The starting design is a nanobody modelled against nitrogen regulatory protein P-II from Treponema. All structures and outcomes here come from computation; nothing has been measured.

Target: MFRAEIIANNSVQDDIIEVLEENIPGILYTIQPLAHGRGGNDYKLGSGTWPETNFILVSYIDDEDKDSVRAIIAAVKKRFPDEGIKLFFVRAED

Starting binder: DVQLQESGGGLVQAGGSLRLSCAASGSISDYIIMGWWRQAPGKEREFVARIIIGSGTYLADSVKGRFTISIDSAENTLALQMNRLKPEDTAVYYCFALLDRSYWGQGTQVTVSS

Predicted starting complex, target first:
Amino acid sequence: MFRAEIIANNSVQDDIIEVLEENIPGILYTIQPLAHGRGGNDYKLGSGTWPETNFILVSYIDDEDKDSVRAIIAAVKKRFPDEGIKLFFVRAED
Amino acid sequence: DVQLQESGGGLVQAGGSLRLSCAASGSISDYIIMGWWRQAPGKEREFVARIIIGSGTYLADSVKGRFTISIDSAENTLALQMNRLKPEDTAVYYCFALLDRSYWGQGTQVTVSS
């Protein structure tokens, strides 16, 4: 199994969740809805100067869903090409 | 904008076969996922099969060994071959495409009588 980790701007959270749920029915996930961070040449700190924030989505998926999650995130990146959307997989055991 | 048109639905007896087709308005090589979903009356839409373009095919457990999904790139169509149909397969079948967002066809009715 894999742990899928998605880190993205909160502005695209609903879009990511929608495509995940449409394409992987019954997908289970946990969201940390407020995260601060630095990426590239910008910051997401929830402040007056840097008002944007990130979320972190974690989902433990079967091996056969890994390529589907990758494809789903690729689609969301096409819709939001200027958004920093990061996807990581970590091999996991329960 | 992507347009999807299903065909091939109908009435069939249990144990029979049907082949659904989906014509796509855009080039299938530009898509990320194509697939089939179904919805029976009073139930939520459920996954049937998908192709991740350039990768592989995935089928729901309930249809593995009975259904086959394929793409004809020359005809720019998606197909679902449904064999050994059961009354439980009765539903409206929707063609689905993922590019930048999800696109859905209008659906085609499949009815499997006992």

Numbering runs sequentially along each chain rather than following an antibody scheme. The binder sits on a largely helical surface. Its CDR1 lies over target A71, A74, A75 and K78, CDR2 reaches N23, D67 and S68, and CDR3 spans from V19 and E22 to R79. Framework residues W37 and F47 rest against target P25. Each trial tests one binder mutation against the working design, the best so far.

How would predicted binding shift with I to G at position 52? It would likely weaken. In CDR2, I52 packs against target D67 and S68, whereas glycine keeps no stable contact. Binder R50 finds new polar partners, but these apparently cannot offset the packing lost here and elsewhere.

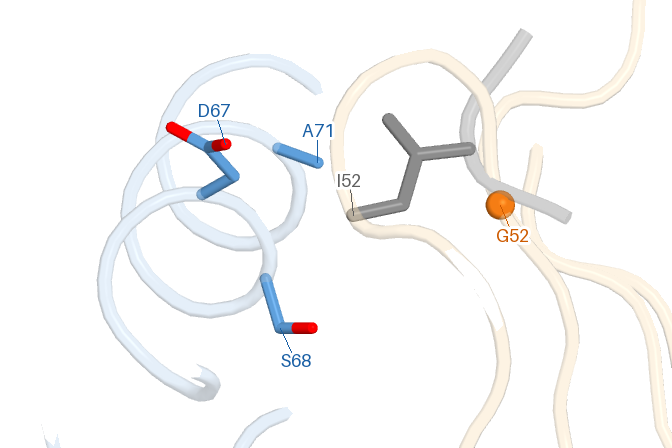
I to G at position 52 beside target D67, S68 and A71, with the old side chain gray, the new one orange and target residues blue. Throughout, dashed lines are the polar contacts of just the one model drawn; the text goes by what most predictions agree on, which may be fewer bonds.

Would R to P at position 50 make the binder better? Probably not; it looks far worse. This CDR2 arginine lies against target N23 and hydrogen-bonds to its backbone. Proline cannot donate that bond and may distort the strand. No reliable bound arrangement emerges.

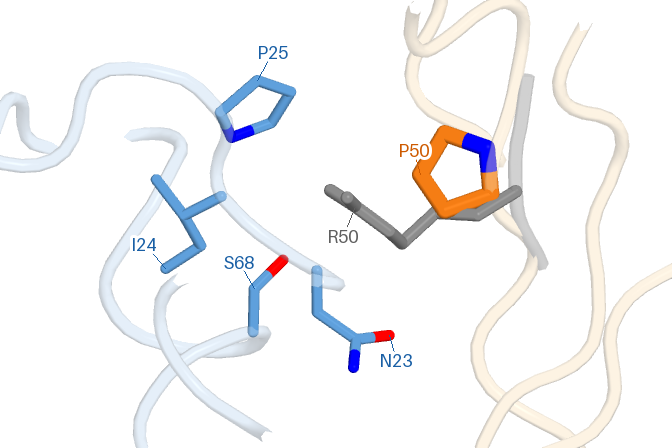
R to P at position 50, overlaid on the earlier pose, with target N23, I24, P25 and S68.

What does S to W at position 102 do to modelled target engagement? It probably weakens it greatly. S102, in CDR3, hydrogen-bonds to target E22. With tryptophan the binder cannot be placed dependably, perhaps because the large ring does not fit.

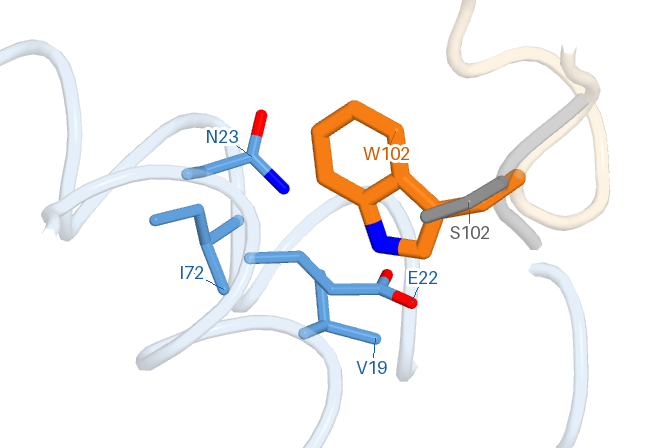
S to W at position 102, overlaid on the earlier pose, with target V19, E22, N23 and I72.

Can R to Y at position 50 be regarded as beneficial? No, it is predicted to be very detrimental. The model again settles on no trustworthy pose. Tyrosine offers bulk and a hydroxyl, but seemingly cannot replace arginine's flexible, charged reach to the backbone of target N23.

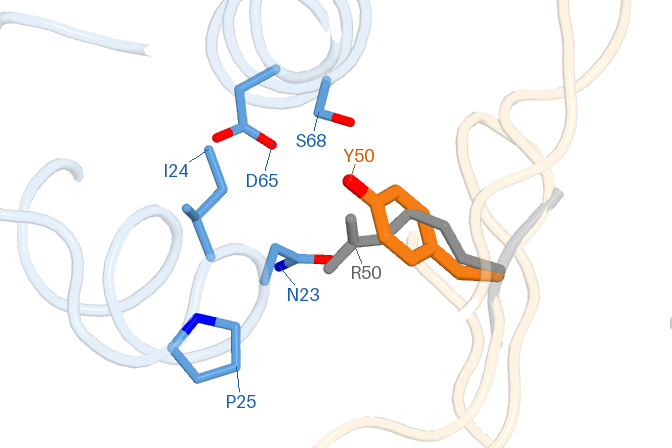
R to Y at position 50, overlaid on the earlier pose, with target N23, I24, P25, D65 and S68.

What is the expected effect of S to V at position 55? It is predicted to enhance binding. The CDR2 serine only grazes target D67, while valine packs against it, plausibly filling space at the interface's edge. Binder R50 also gains a hydrogen bond to target S68. V55 joins the working design.

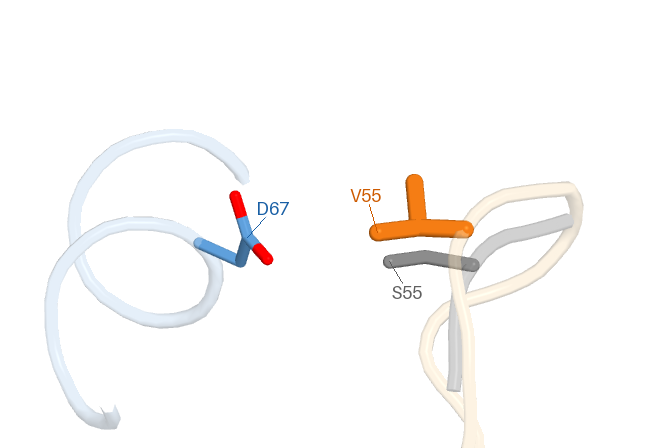
S to V at position 55, with target D67.

Is I to V at position 52 expected to reduce affinity? Yes, predicted affinity falls sharply. The shorter side chain keeps target S68 but loses D67, and binder L99 and D100 slip off target K78. So large a drop may reflect this wider shift more than the missing carbon itself.

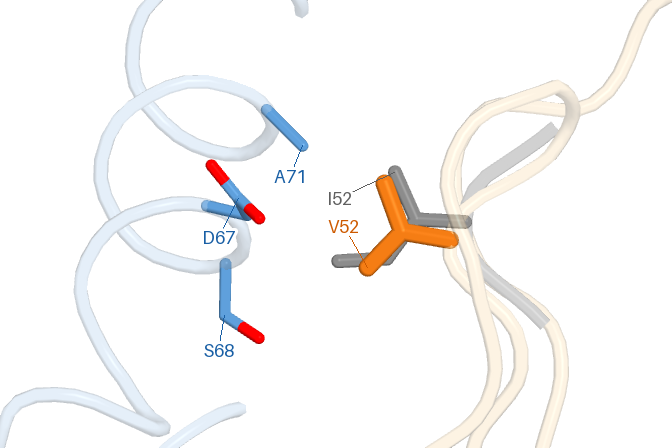
I to V at position 52, with target D67, S68 and A71.

How would computed binding respond to I to N at position 32? It would probably not shift. In CDR1, I32 covers target A71, A74, A75 and K78. Asparagine still touches A75 and hydrogen-bonds to K78 and the A71 backbone, so polar gains seem to balance lost packing. I32 stays.

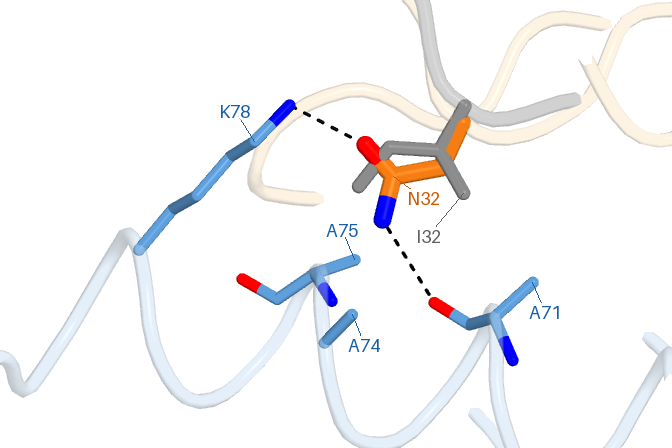
I to N at position 32, with target A71, A74, A75 and K78.

Would R to S at position 50 improve the binder? Probably not; it looks much worse, with no convincing complex. Arginine now links target S68 and the N23 backbone, a span serine is presumably too short to cover. Rigid, aromatic and small replacements all fare badly.

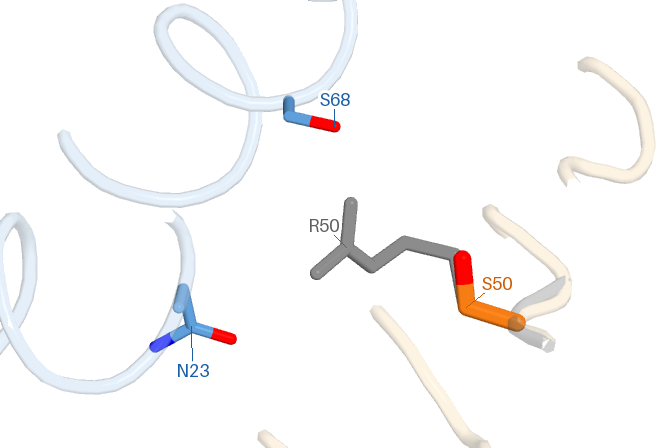
R to S at position 50, overlaid on the earlier pose, with target N23 and S68.

What follows for engagement from D to L at position 100? It is predicted to become far weaker. D100, in CDR3, lies against target K78 and R79; leucine keeps only K78, and binder I32 and L99 lose packing too. An acid likely suits this positive patch better, even without a salt bridge.

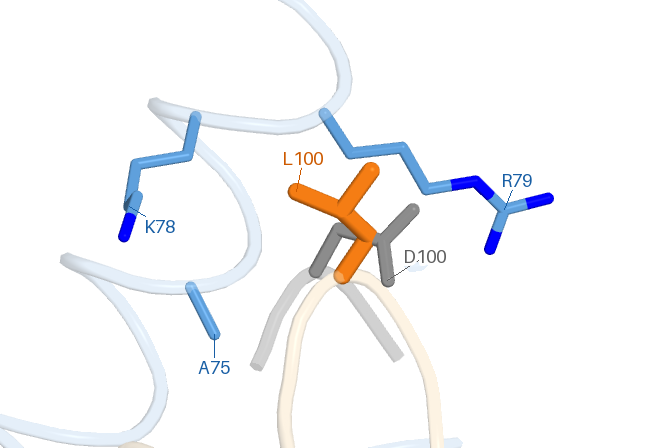
D to L at position 100, with target A75, K78 and R79.

Is L to D at position 99 beneficial? Yes, according to the prediction. The CDR3 leucine merely rests on target K78, while aspartate adds a salt bridge. Binder Y58 also gains packing on target D67, so charge may be only part of the reason. D99 is carried forward.

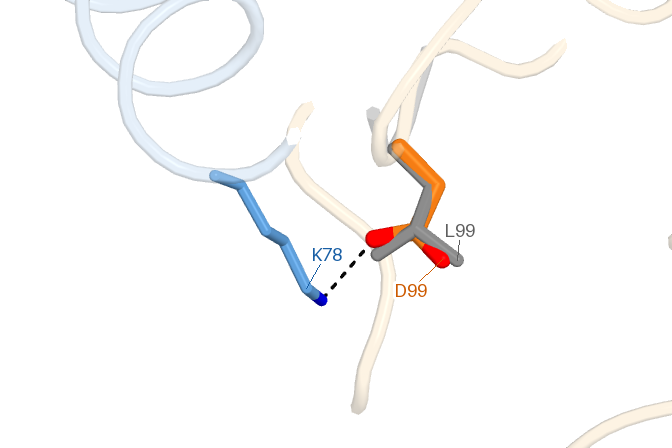
L to D at position 99, with target K78.

What effect is expected from I to E at position 32? Binding is predicted to strengthen. Glutamate preserves isoleucine's packing on target A71, A74 and A75, regains K78 and forms a salt bridge with it. Its carbon stem appears to suit the alanines and its charged tip the lysine. The backbone of binder D30 also hydrogen-bonds to K78. The working design takes on E32.

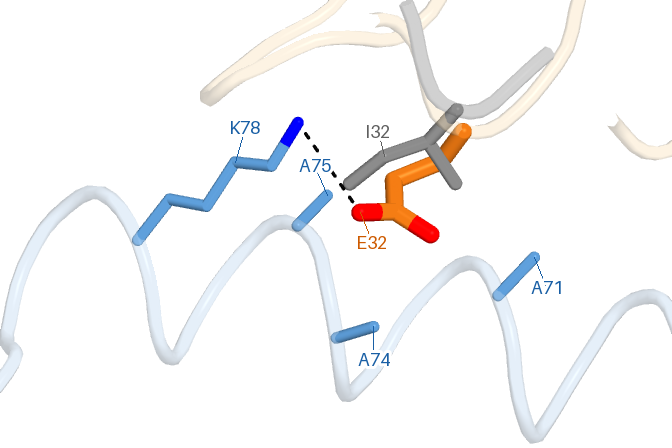
I to E at position 32, with target A71, A74, A75 and K78.

Does F to R at position 96 reduce predicted affinity? Yes, the computed affinity falls steeply. Arginine trades the CDR3 ring's packing on target N23 for a hydrogen bond, while binder W37 loses N23 and Y58 loses packing on target D67. The bond apparently cannot replace broad aromatic cover.

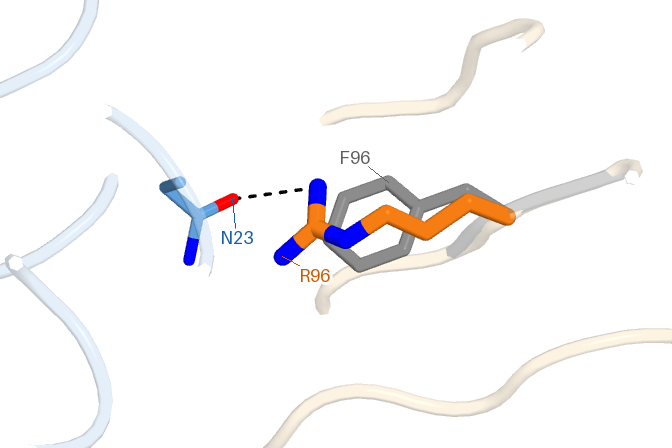
F to R at position 96, with target N23.

How would modelled binding change with L to M at position 98? It would likely weaken. Both CDR3 side chains meet the hydrophobic patch of target V19, I72 and A75, and contacts are even gained elsewhere, so the contacts do not explain this result. Methionine's greater flexibility may carry a cost.

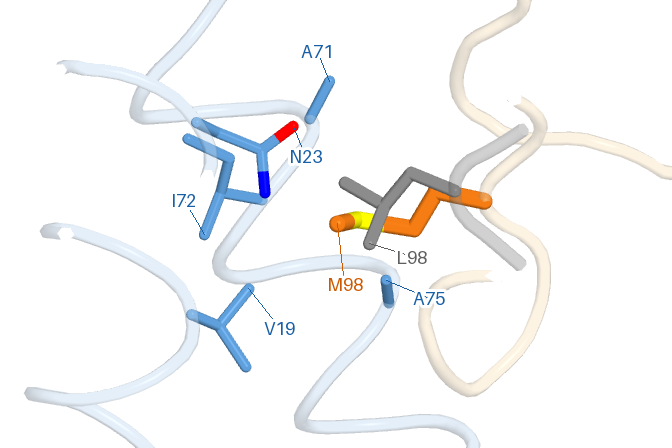
L to M at position 98, with target V19, N23, A71, I72 and A75.

Would D to T at position 99 make a better binder? Probably not; it looks unchanged. Threonine gives up the salt bridge and only brushes target A75 and K78. Binder E32 already pairs with K78 and W104 gains a hydrogen bond to target E22, either of which may cushion the loss. D99 remains.

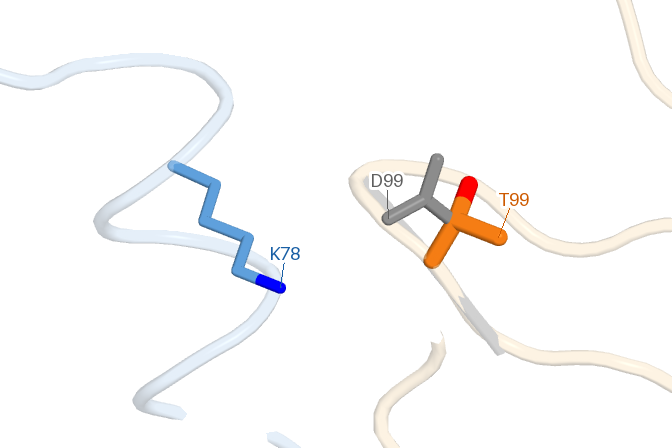
D to T at position 99, with target K78.

What does R to E at position 101 mean for predicted engagement? Probably no change. In CDR3, a positive charge beside target R79 gives way to a salt bridge with it. The contacts leave the lack of benefit unexplained, though exposure to water could mute both interactions. R101 is kept.

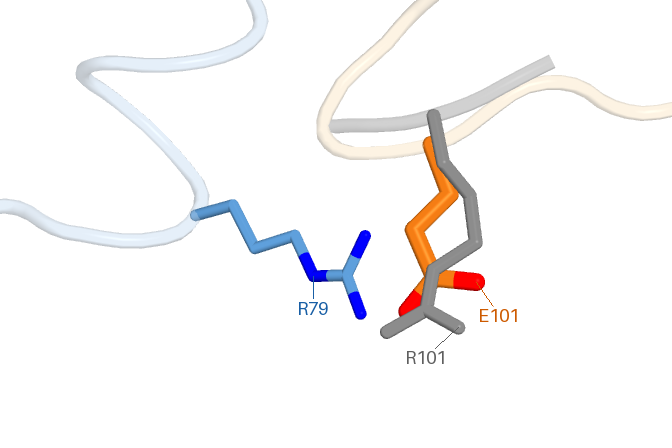
R to E at position 101, with target R79.

Can I to V at position 52 be considered beneficial in the current working design? No, it is predicted to be inconsequential. Valine now keeps target D67 and loses S68, with no losses elsewhere. The D99 and E32 acquired since its earlier trial may steady the pose. I52 stays.

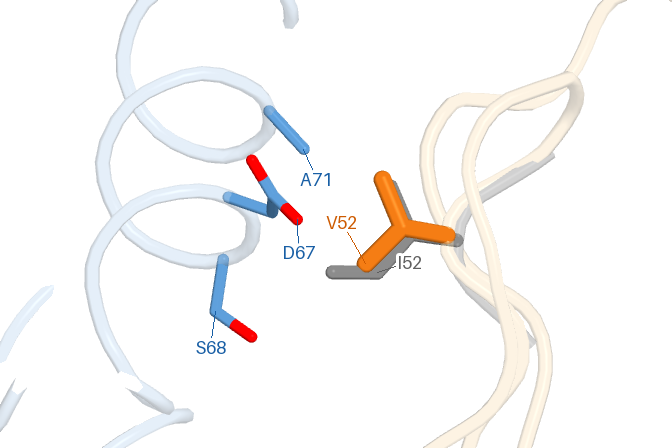
I to V at position 52, with target D67, S68 and A71.

What should Y to D at position 31 do to binding? It is expected to diminish it greatly. The CDR1 tyrosine hardly reaches target K78, and aspartate only skims A71. Yet binder D30 loses its bond to K78, and E32 its packing on A71 and A74, suggesting that tyrosine supports the loop's shape.

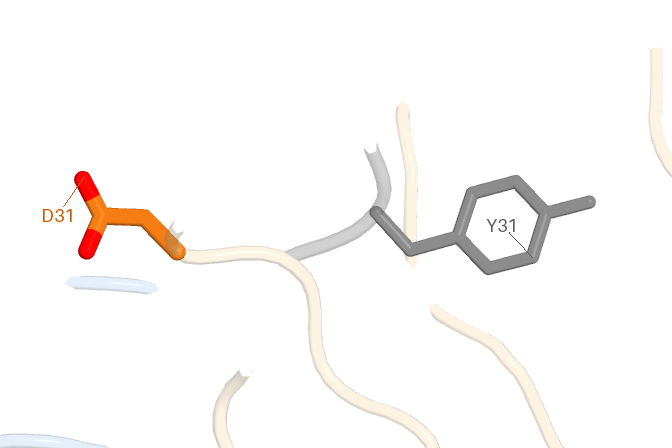
Y to D at position 31, with the old binder overlaid on the new pose and no target residue near enough to draw.

Does S to R at position 102 reduce modelled affinity? Yes, the predicted drop is large. Serine's hydrogen bond to target E22 gives way to packing and a bond to its backbone, with no salt bridge. Binder W37 and F96 lose target N23, and Y58 loses packing on D67. As with tryptophan, bulk seems the likely problem.

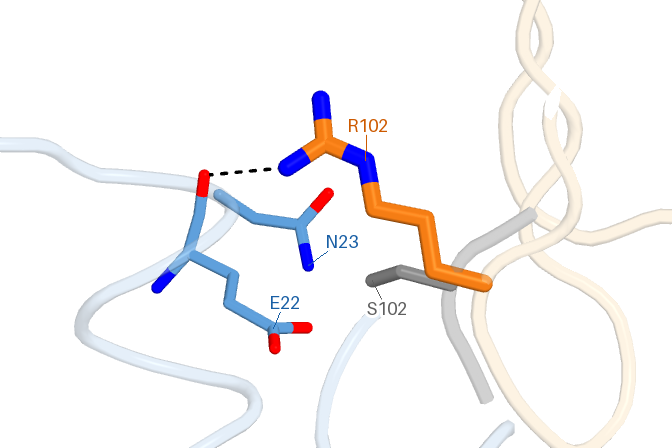
S to R at position 102, with target E22 and N23.

The best design combines S to V at position 55, L to D at position 99 and I to E at position 32. It is predicted to bind far better than the start, with a confidently modelled interface.

Final binder: DVQLQESGGGLVQAGGSLRLSCAASGSISDYEIMGWWRQAPGKEREFVARIIIGVGTYLADSVKGRFTISIDSAENTLALQMNRLKPEDTAVYYCFALDDRSYWGQGTQVTVSS

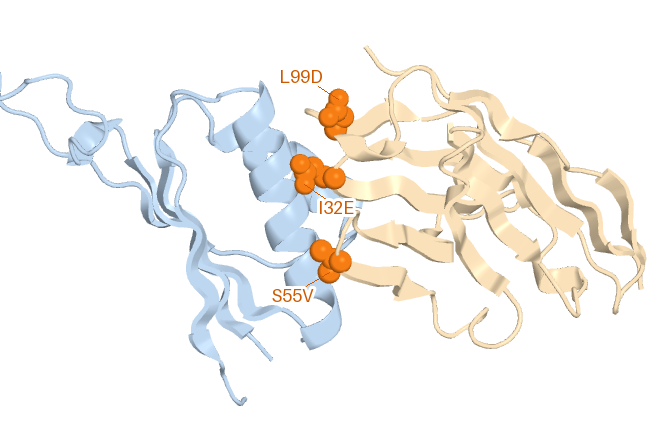
The final complex, with the target pale blue, the binder pale orange and side chains that differ from the start as orange spheres.

The predictions favor acidic binder residues facing target K78 and R79, especially E32, which also covers the nearby alanines, and D100. Position 99 accepts aspartate or, with E32 present, threonine, and position 101 tolerates either charge. Around target N23, they favor binder R50 for hydrogen bonding, F96 for aromatic packing and a small, polar S102 beside target E22. Binder L98 suits the patch of target V19, I72 and A75, while branched hydrophobic residues at binder positions 52 and 55 suit target D67 and S68, with isoleucine the safer choice at 52. They argue against replacing R50, enlarging S102, or placing aspartate at 31, glycine at 52, arginine at 96, methionine at 98 or leucine at 100.